# Nanobody substitutions against a DUF551 protein

The target was a DUF551 domain-containing protein from Pseudomonadota: MSEQAYRAAVDAAVARWRLDRRGEPLTCLAFDGALPGRCHENAAAYVTKHGGEVVRGFLVMHPDGWPEVWVMPHSVVRTETGLVDVTLPADQLRWLGFYPLLDAIDGFEKLAQRFTRESRPIAL

The starting nanobody, numbered sequentially along its chain, was: EVQLVESGGGLVQPGGSLTLSCAASGFTGSPTLMAWYRQAPGKKRELVAGIMMGMFTQYADSVKGRFTISRDNAKNSVYLQMNSLRAEDTAVYYCAANGPQWRPSFRDPDYWGQGTLVTVSS

In silico complex, binder last:
């Protein structure tokens, strides 16, 4: 079931964060027409206009001295030079780790939209 | 110079609603944390609600389901919508923030506003 696969992917992202808190490197790229908070749409729009490939995954953030982490579904663009974030500014990206999906999940964007309201801290 | 300016406090009846606003200025980028704290007489200042990195929210258990924090995407401003207010919500409410250069921390925010009084009374 896609919902179960989505929740398992969140758990996998947290497991990977425990091993490497930095995640995959992201280059911040200004994109005219990008809308704040619209990472899935922005990534798709960038790819439509400039090429590349949308990469789905999760952002993980761990506030200093806090016993929980935050996990947010997120989309970026794979380019010839690496992963590019077309939504978030560089000063926010430095405190976030990005963990691409290990396996494709049908309906990820729809599931992510539904579960964004349920983005809750996860106890460590 | 960084400034945080709260507004929207006042007197309200139990069960009523208020919206608090916090306008931030003087930051060179987006704050990594913007949050509301409150302090009732004789009590320690406590976290009410916060937004980390512009997208991760946290609420005190005592306000979950009644309060909603939100941000203005075009400004460094946050709002606290307070519904179903109770007498125990009476406090001075403070806006707080971490600058763009700092890891977000609910323990010890870098900047504080002057506070706005919310009184919930019949």
């Amino acid at each position: 079931m896609s919902e179960q696969a989505y929740r398992a992917a969140v758990d996998a992202a947290v497991a990977r964060w425990r091993l490497d808190r930095r995640g995959e490197p992201l280059t911040c790229l200004a994109f005219d027409g990008a809308l704040p908070g619209r990472c899935h749409e922005n990534a798709a729009a960038y790819v439509t206009k400039h090429g590349g490939e949308v990469v789905r995954g999760f952002l993980v953030m761990h506030p200093d001295g806090w016993p929980e982490v935050w996990v947010m579904p997120h989309s970026v663009v794979r380019t010839e030079t690496g992963l590019v974030d077309v939504t978030l500014p560089a000063d926010q990206l430095r405190w976030l780790g990005f963990y691409p999906l290990l396996d494709a999940i049908d309906g990820f964007e729809k599931l992510a939209q539904r579960f964004t309201r349920e983005s809750r801290p996860i106890a460590l | 110079e960084v400034q945080l300016v709260e507004s929207g406090g006042g007197l309200v009846q139990p069960g009523g609603s208020l919206t608090l606003s916090c306008a931030a200025s003087g930051f060179t980028g987006s704050p990594t944390l913007m949050a509301w704290y409150r302090q009732a007489p004789g009590k320690k200042r406590e976290l009410v609600a916060g937004i980390m990195m512009g997208m991760f929210t946290q609420y005190a258990d005592s306000v979950k389901g009644r309060f909603t924090i939100s941000r203005d995407n075009a400004k460094n401003s946050v709002y606290l919508q307070m519904n179903s207010l109770r007498a125990e919500d009476t406090a001075v409410y403070y806006c707080a923030a971490n600058g763009p250069q700092w890891r977000p921390s609910f323990r010890d925010p870098d900047y504080w506003g002057q506070g706005t009084l919310v009184t919930v009374s019949s």

All complexes described here were modelled, and all binding outcomes were predicted from them rather than measured.

## CDR3 around target Asp64 and Trp95

The first trial, p.Arg103Thr, replaced an arginine that hydrogen-bonded to the target's His62 backbone and lay against Asp64 and Trp95. The variant underperformed the starting design in silico. It could not be placed reliably on the target, perhaps because threonine was too short to reach those partners.

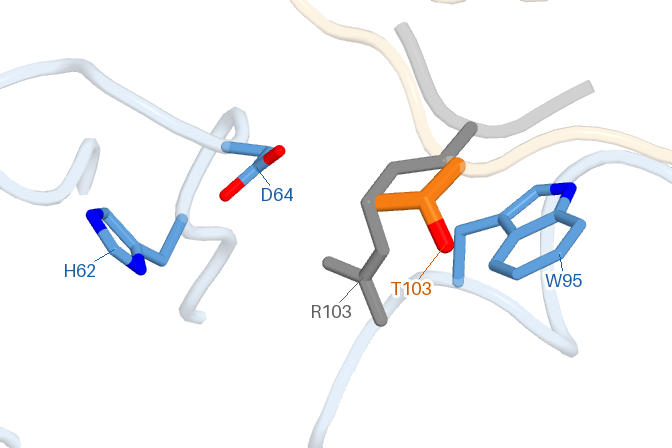
Binder p.Arg103Thr, with the old side chain gray, the new one orange, and target His62, Asp64 and Trp95 blue. Here and below, any dashes link polar atoms that lie close in one sampled model; the discussion ignores those that don't recur across predictions.

Binder Pro100 only grazed target Asp91, Arg94 and Trp95 before p.Pro100Gln. This substitution also underperformed, with no dependable binding geometry. Such faint contacts hardly explained the loss; proline's ring may have helped shape the loop.

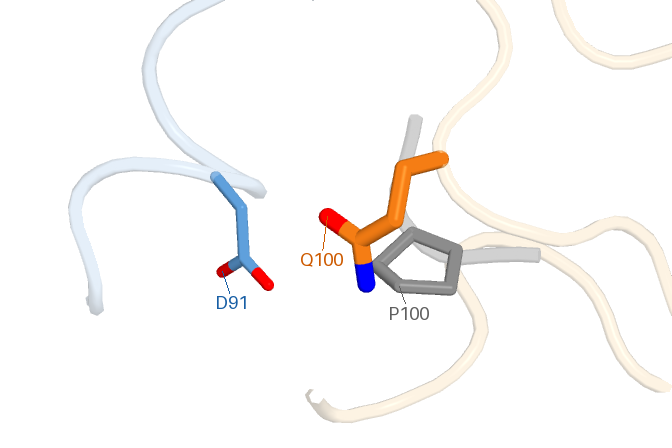
The p.Pro100Gln variant laid onto the earlier design's pose, beside target Asp91.

With p.Phe106Val, the binder exchanged a ring that rested on target Trp66. The result was a tie, so the start remained the incumbent. Valine met target Gly65 and Trp66 and formed a main-chain hydrogen bond with Asp64, which binder Ser105 now also engaged. These additions may have offset the missing ring.

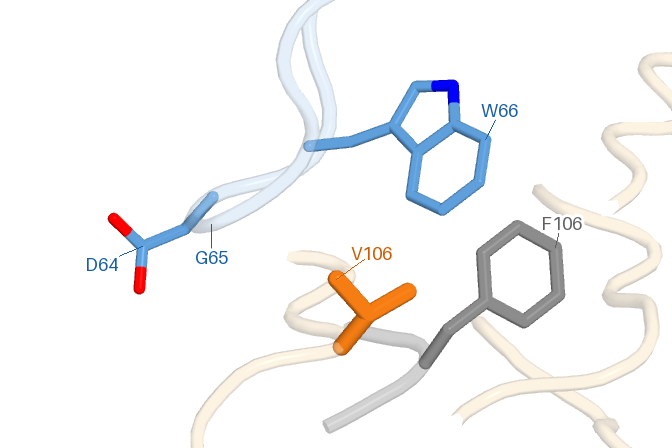
Binder p.Phe106Val beside target Asp64, Gly65 and Trp66.

Next, p.Pro104Ala altered a proline that contacted target Met61 and Trp95 and shared a backbone hydrogen bond with Asp64. Alanine underperformed by a wide margin, and the model gave no trustworthy placement. Proline probably supplied both a nonpolar surface and a backbone held ready for Asp64.

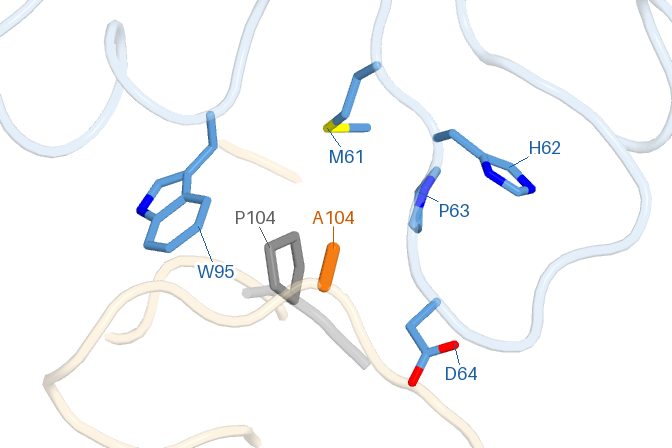
Binder p.Pro104Ala with target Met61, His62, Pro63, Asp64 and Trp95.

## CDR2 and the surface around target Met61

The substitution p.Met52Val shortened a side chain lying against target Met61, Pro63 and Trp70. It outperformed the start in silico and became the incumbent. Valine kept Met61 and Pro63, while binder Met55 and Phe56 reached target Arg117 and binder Gln58 hydrogen-bonded to target Trp66. A compact residue apparently let its neighbours settle closer.

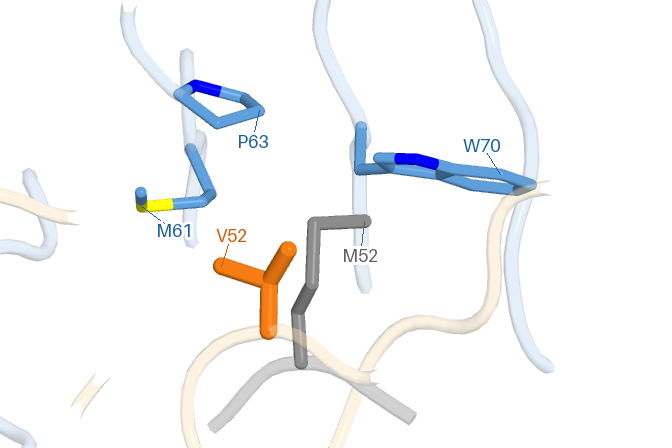
Binder p.Met52Val among target Met61, Pro63 and Trp70.

On that background came p.Met53Leu, where methionine touched target Met61 and the helical Gln92 and Trp95, with a backbone hydrogen bond to Gln92. Leucine outperformed it and was carried forward. It kept that bond and traded packing against Gln92 for Leu96; among nearby shifts, binder Thr57 and Gln58 gained hydrogen bonds to target Arg117. The branched, less flexible side chain probably fitted this hydrophobic patch better.

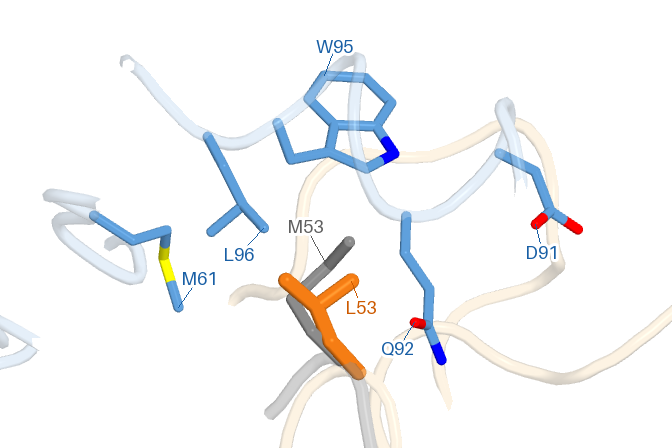
Binder p.Met53Leu with target Met61, Asp91, Gln92, Trp95 and Leu96.

Binder Gln58 now lay along target Trp66 and Trp70 while bonding to Arg117, and p.Gln58Ser shortened it. The variant matched the incumbent and was not kept. Serine retained both tryptophans without the Arg117 bond, suggesting that this bond contributed little on balance.

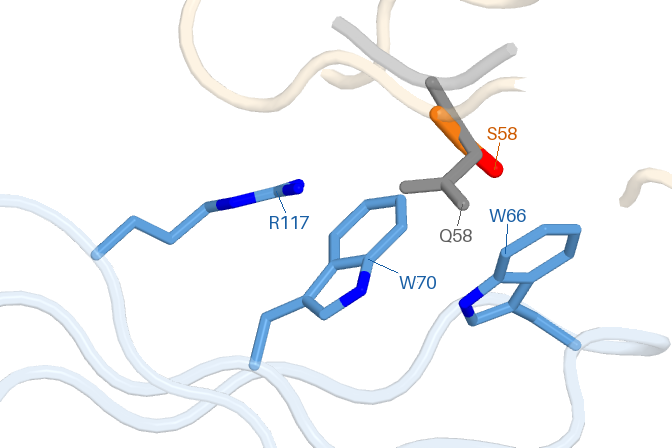
Binder p.Gln58Ser near target Trp66, Trp70 and Arg117.

In p.Leu53Thr, threonine replaced the leucine seated against target Met61, Trp95 and Leu96. It underperformed severely in silico. Threonine merely brushed target Met61, Gln92 and Leu96, and the backbone bond to Gln92 disappeared. A short, polar side chain seemed unable to fill the site.

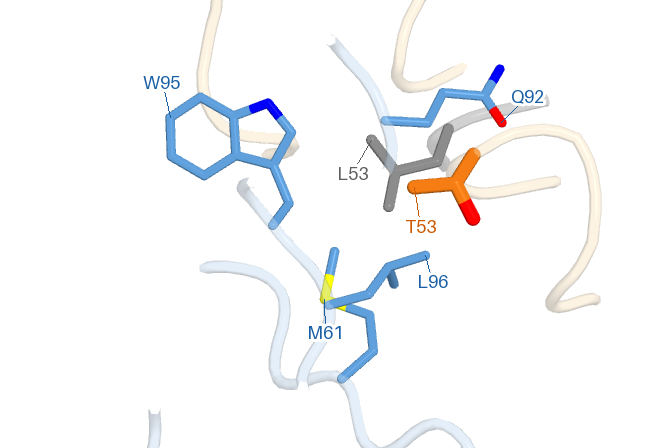
Binder p.Leu53Thr with target Met61, Gln92, Trp95 and Leu96.

## The binder's aromatic side chains

By the trial of p.Phe106Leu, the phenylalanine contacted target Pro63, Trp66 and Trp70, and its backbone bonded to Asp64. Leucine underperformed the incumbent. It preserved everything except the Trp70 contact, which may have needed the ring. Valine's earlier tie had come in a design where binder Phe106 had no such contact to lose.

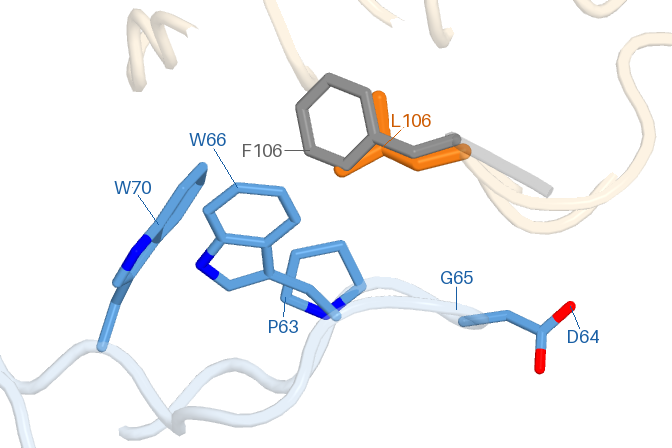
Binder p.Phe106Leu with target Pro63, Asp64, Gly65, Trp66 and Trp70.

The substitution p.Trp102Ser removed an indole that only skimmed target Trp95. The two designs performed about equally, and the incumbent stayed. Serine made the same glancing contact, so bulk here apparently added little.

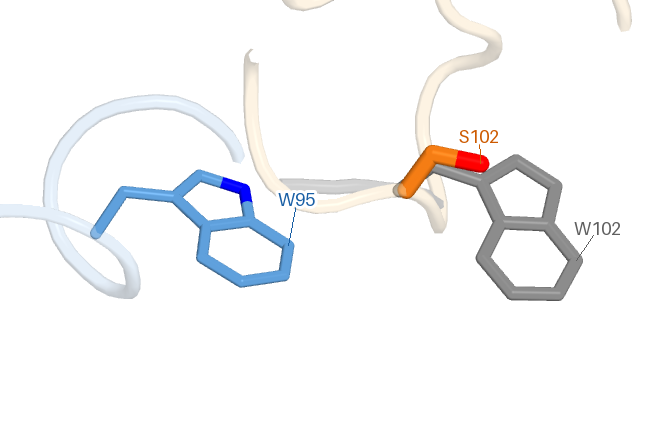
Binder p.Trp102Ser beside target Trp95.

Binder Phe56 sat against the target's strand residues Met61, Trp70 and Met72 and its loop residue Arg117 when p.Phe56His was tried. Histidine underperformed in silico. Its partners were unchanged, so contacts alone did not explain the result, but a smaller, more polar ring plausibly suited this largely nonpolar surface less well.

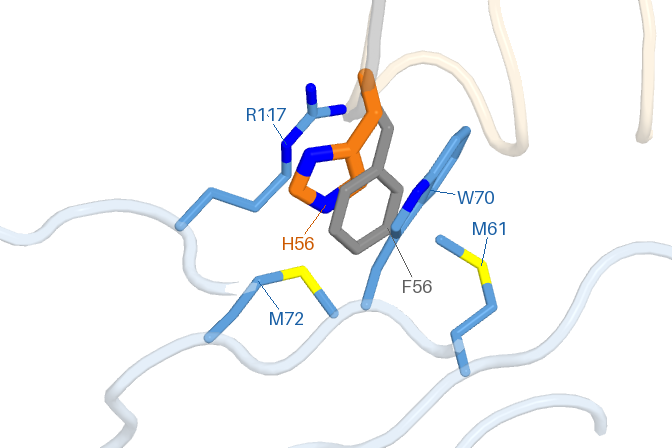
Binder p.Phe56His against target Met61, Trp70, Met72 and Arg117.

## Positions facing the target's tryptophans

In CDR1, p.Thr32Asn changed a residue in marginal contact with target Trp95. The variant underperformed. Asparagine lightly touched target Asp91 and Trp95, and binder Gln58 lost its bond to target Arg117. Since that bond had seemed dispensable, a poorer fit beside the helix was a possible, though uncertain, cause.

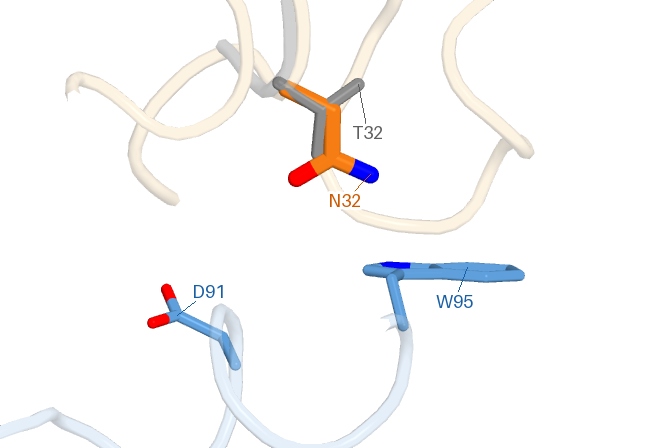
Binder p.Thr32Asn near target Asp91 and Trp95.

Back in CDR2, p.Gln58Ala replaced the glutamine that spanned target Trp66, Trp70 and Arg117. Alanine outperformed it in silico, giving a new incumbent. It held both tryptophans without the Arg117 bond, while binder Val52 regained target Pro63 and binder Leu53 left target Met61. A methyl group may have met the rings without the cost of burying glutamine's or serine's polar atoms.

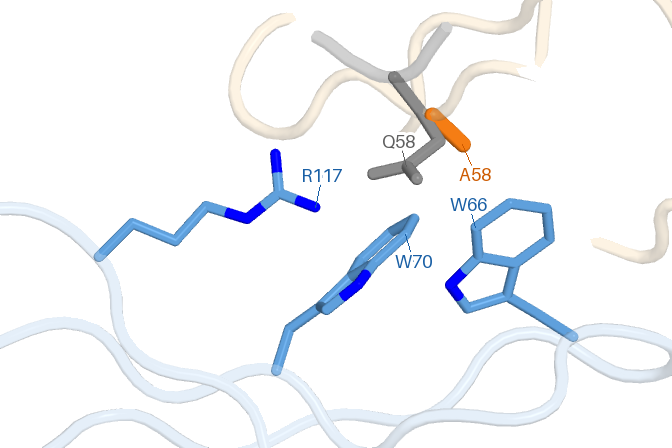
Binder p.Gln58Ala with target Trp66, Trp70 and Arg117.

That alanine, nestled against target Trp66 and Trp70, was then enlarged by p.Ala58Val. The larger residue underperformed. Valine touched both rings, but binder Phe106 lost target Trp70, suggesting crowding. Binder Arg103 also bonded to the target's His62 backbone and approached the like-charged target Arg21, possibly adding repulsion.

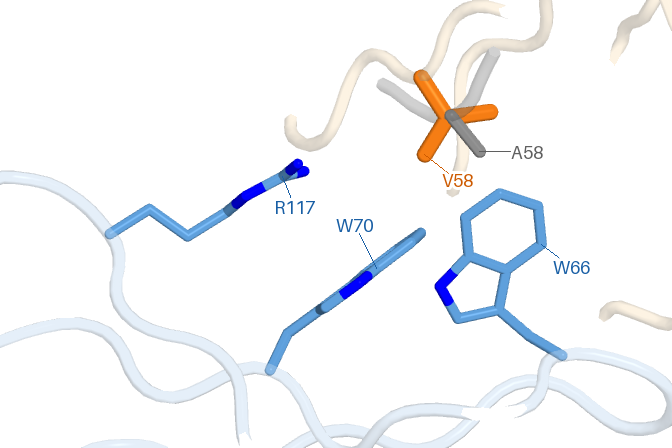
Binder p.Ala58Val with target Trp66, Trp70 and Arg117.

The substitution p.Trp102Ser recurred on the Ala58 incumbent, whose Trp102 still scarcely reached target Trp95. Again the variant drew level and was set aside. Serine's contact was equally faint, supporting a minor role for this side chain.

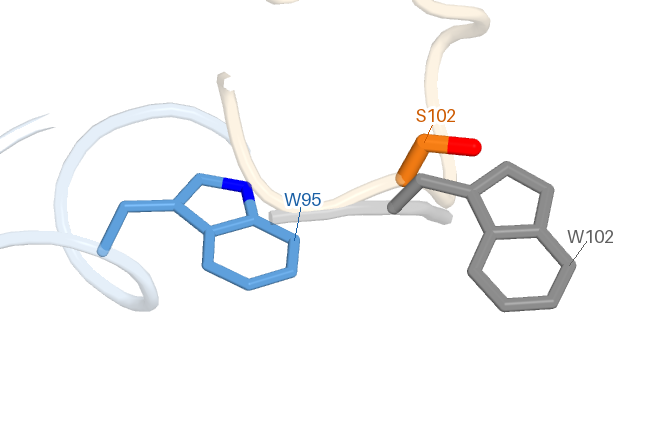
Binder p.Trp102Ser in the Ala58 design, beside target Trp95.

Binder Thr32 had come to rest against target Trp95 when p.Thr32Tyr was introduced. Tyrosine underperformed heavily in silico. It engaged target Asp91 instead and hydrogen-bonded to Arg94, while binder Val52 lost target Pro63 and binder Met55 lost target Gln92 and Leu96. The large ring probably gained its helix contacts by displacing CDR2.

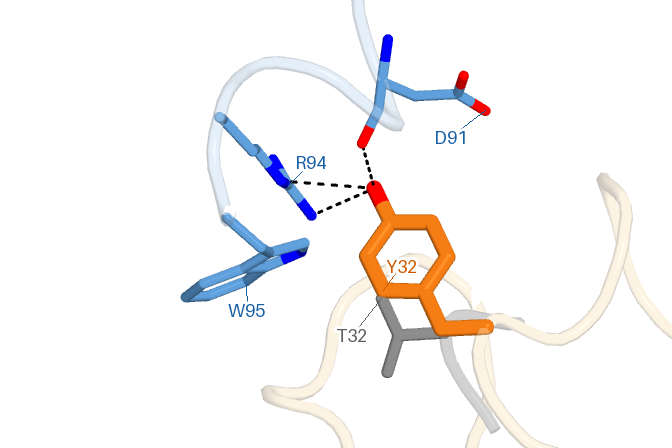
Binder p.Thr32Tyr with target Asp91, Arg94 and Trp95.

In CDR3, p.Arg103Pro replaced an arginine that now leaned on target Trp95. This variant greatly underperformed the incumbent. Proline found no lasting partner, and binder Met55 lost target Leu96. Like threonine, proline lacked arginine's reach, and it may also have distorted the backbone next to binder Pro104.

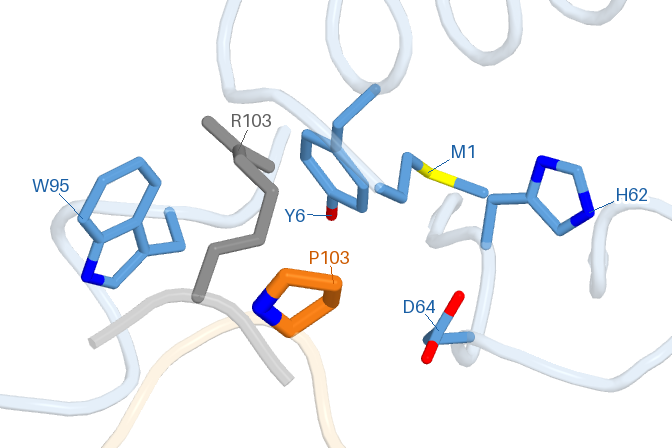
Binder p.Arg103Pro with target Met1, Tyr6, His62, Asp64 and Trp95.

## The interface as a whole

The best design carried p.Met52Val + p.Met53Leu + p.Gln58Ala and far outperformed the start in silico, with a confidently predicted interface.

Its sequence was: EVQLVESGGGLVQPGGSLTLSCAASGFTGSPTLMAWYRQAPGKKRELVAGIVLGMFTAYADSVKGRFTISRDNAKNSVYLQMNSLRAEDTAVYYCAANGPQWRPSFRDPDYWGQGTLVTVSS

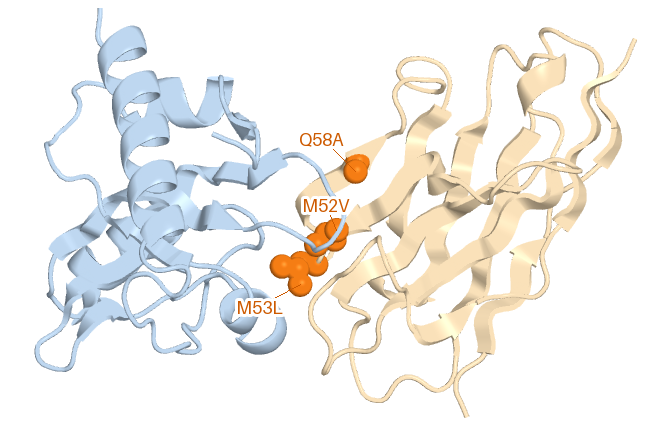
The final complex, with the target pale blue, the binder pale orange and side chains differing from the start as orange spheres.

The predictions favored a closely fitted, hydrophobic CDR2. That meant compact Val52 against target Met61, Pro63 and Trp70; Leu53 against target Trp95 and Leu96; aromatic Phe56 over the target's strands; and small Ala58 against target Trp66 and Trp70. Binder Met55 and framework Leu47 extended this surface but were never varied.

In CDR3, they favored long Arg103 and rigid Pro104 beside target Trp95, proline at 100, and Phe106 reaching target Trp70. Target Asp64 was the main polar anchor, held by the binder's Pro104 and Phe106 backbones, a Ser105 hydrogen bond and an Arg107 salt bridge. Binder position 102 tolerated serine, while position 32 did best with threonine.

Predicted binding suffered with polar residues at binder positions 53 and 56, larger ones in place of Thr32 or Ala58, leucine at 106, and every replacement tried for Pro100, Arg103 or Pro104. Overall, the predictions favored snug nonpolar packing and a preserved CDR3 over additional side-chain hydrogen bonds.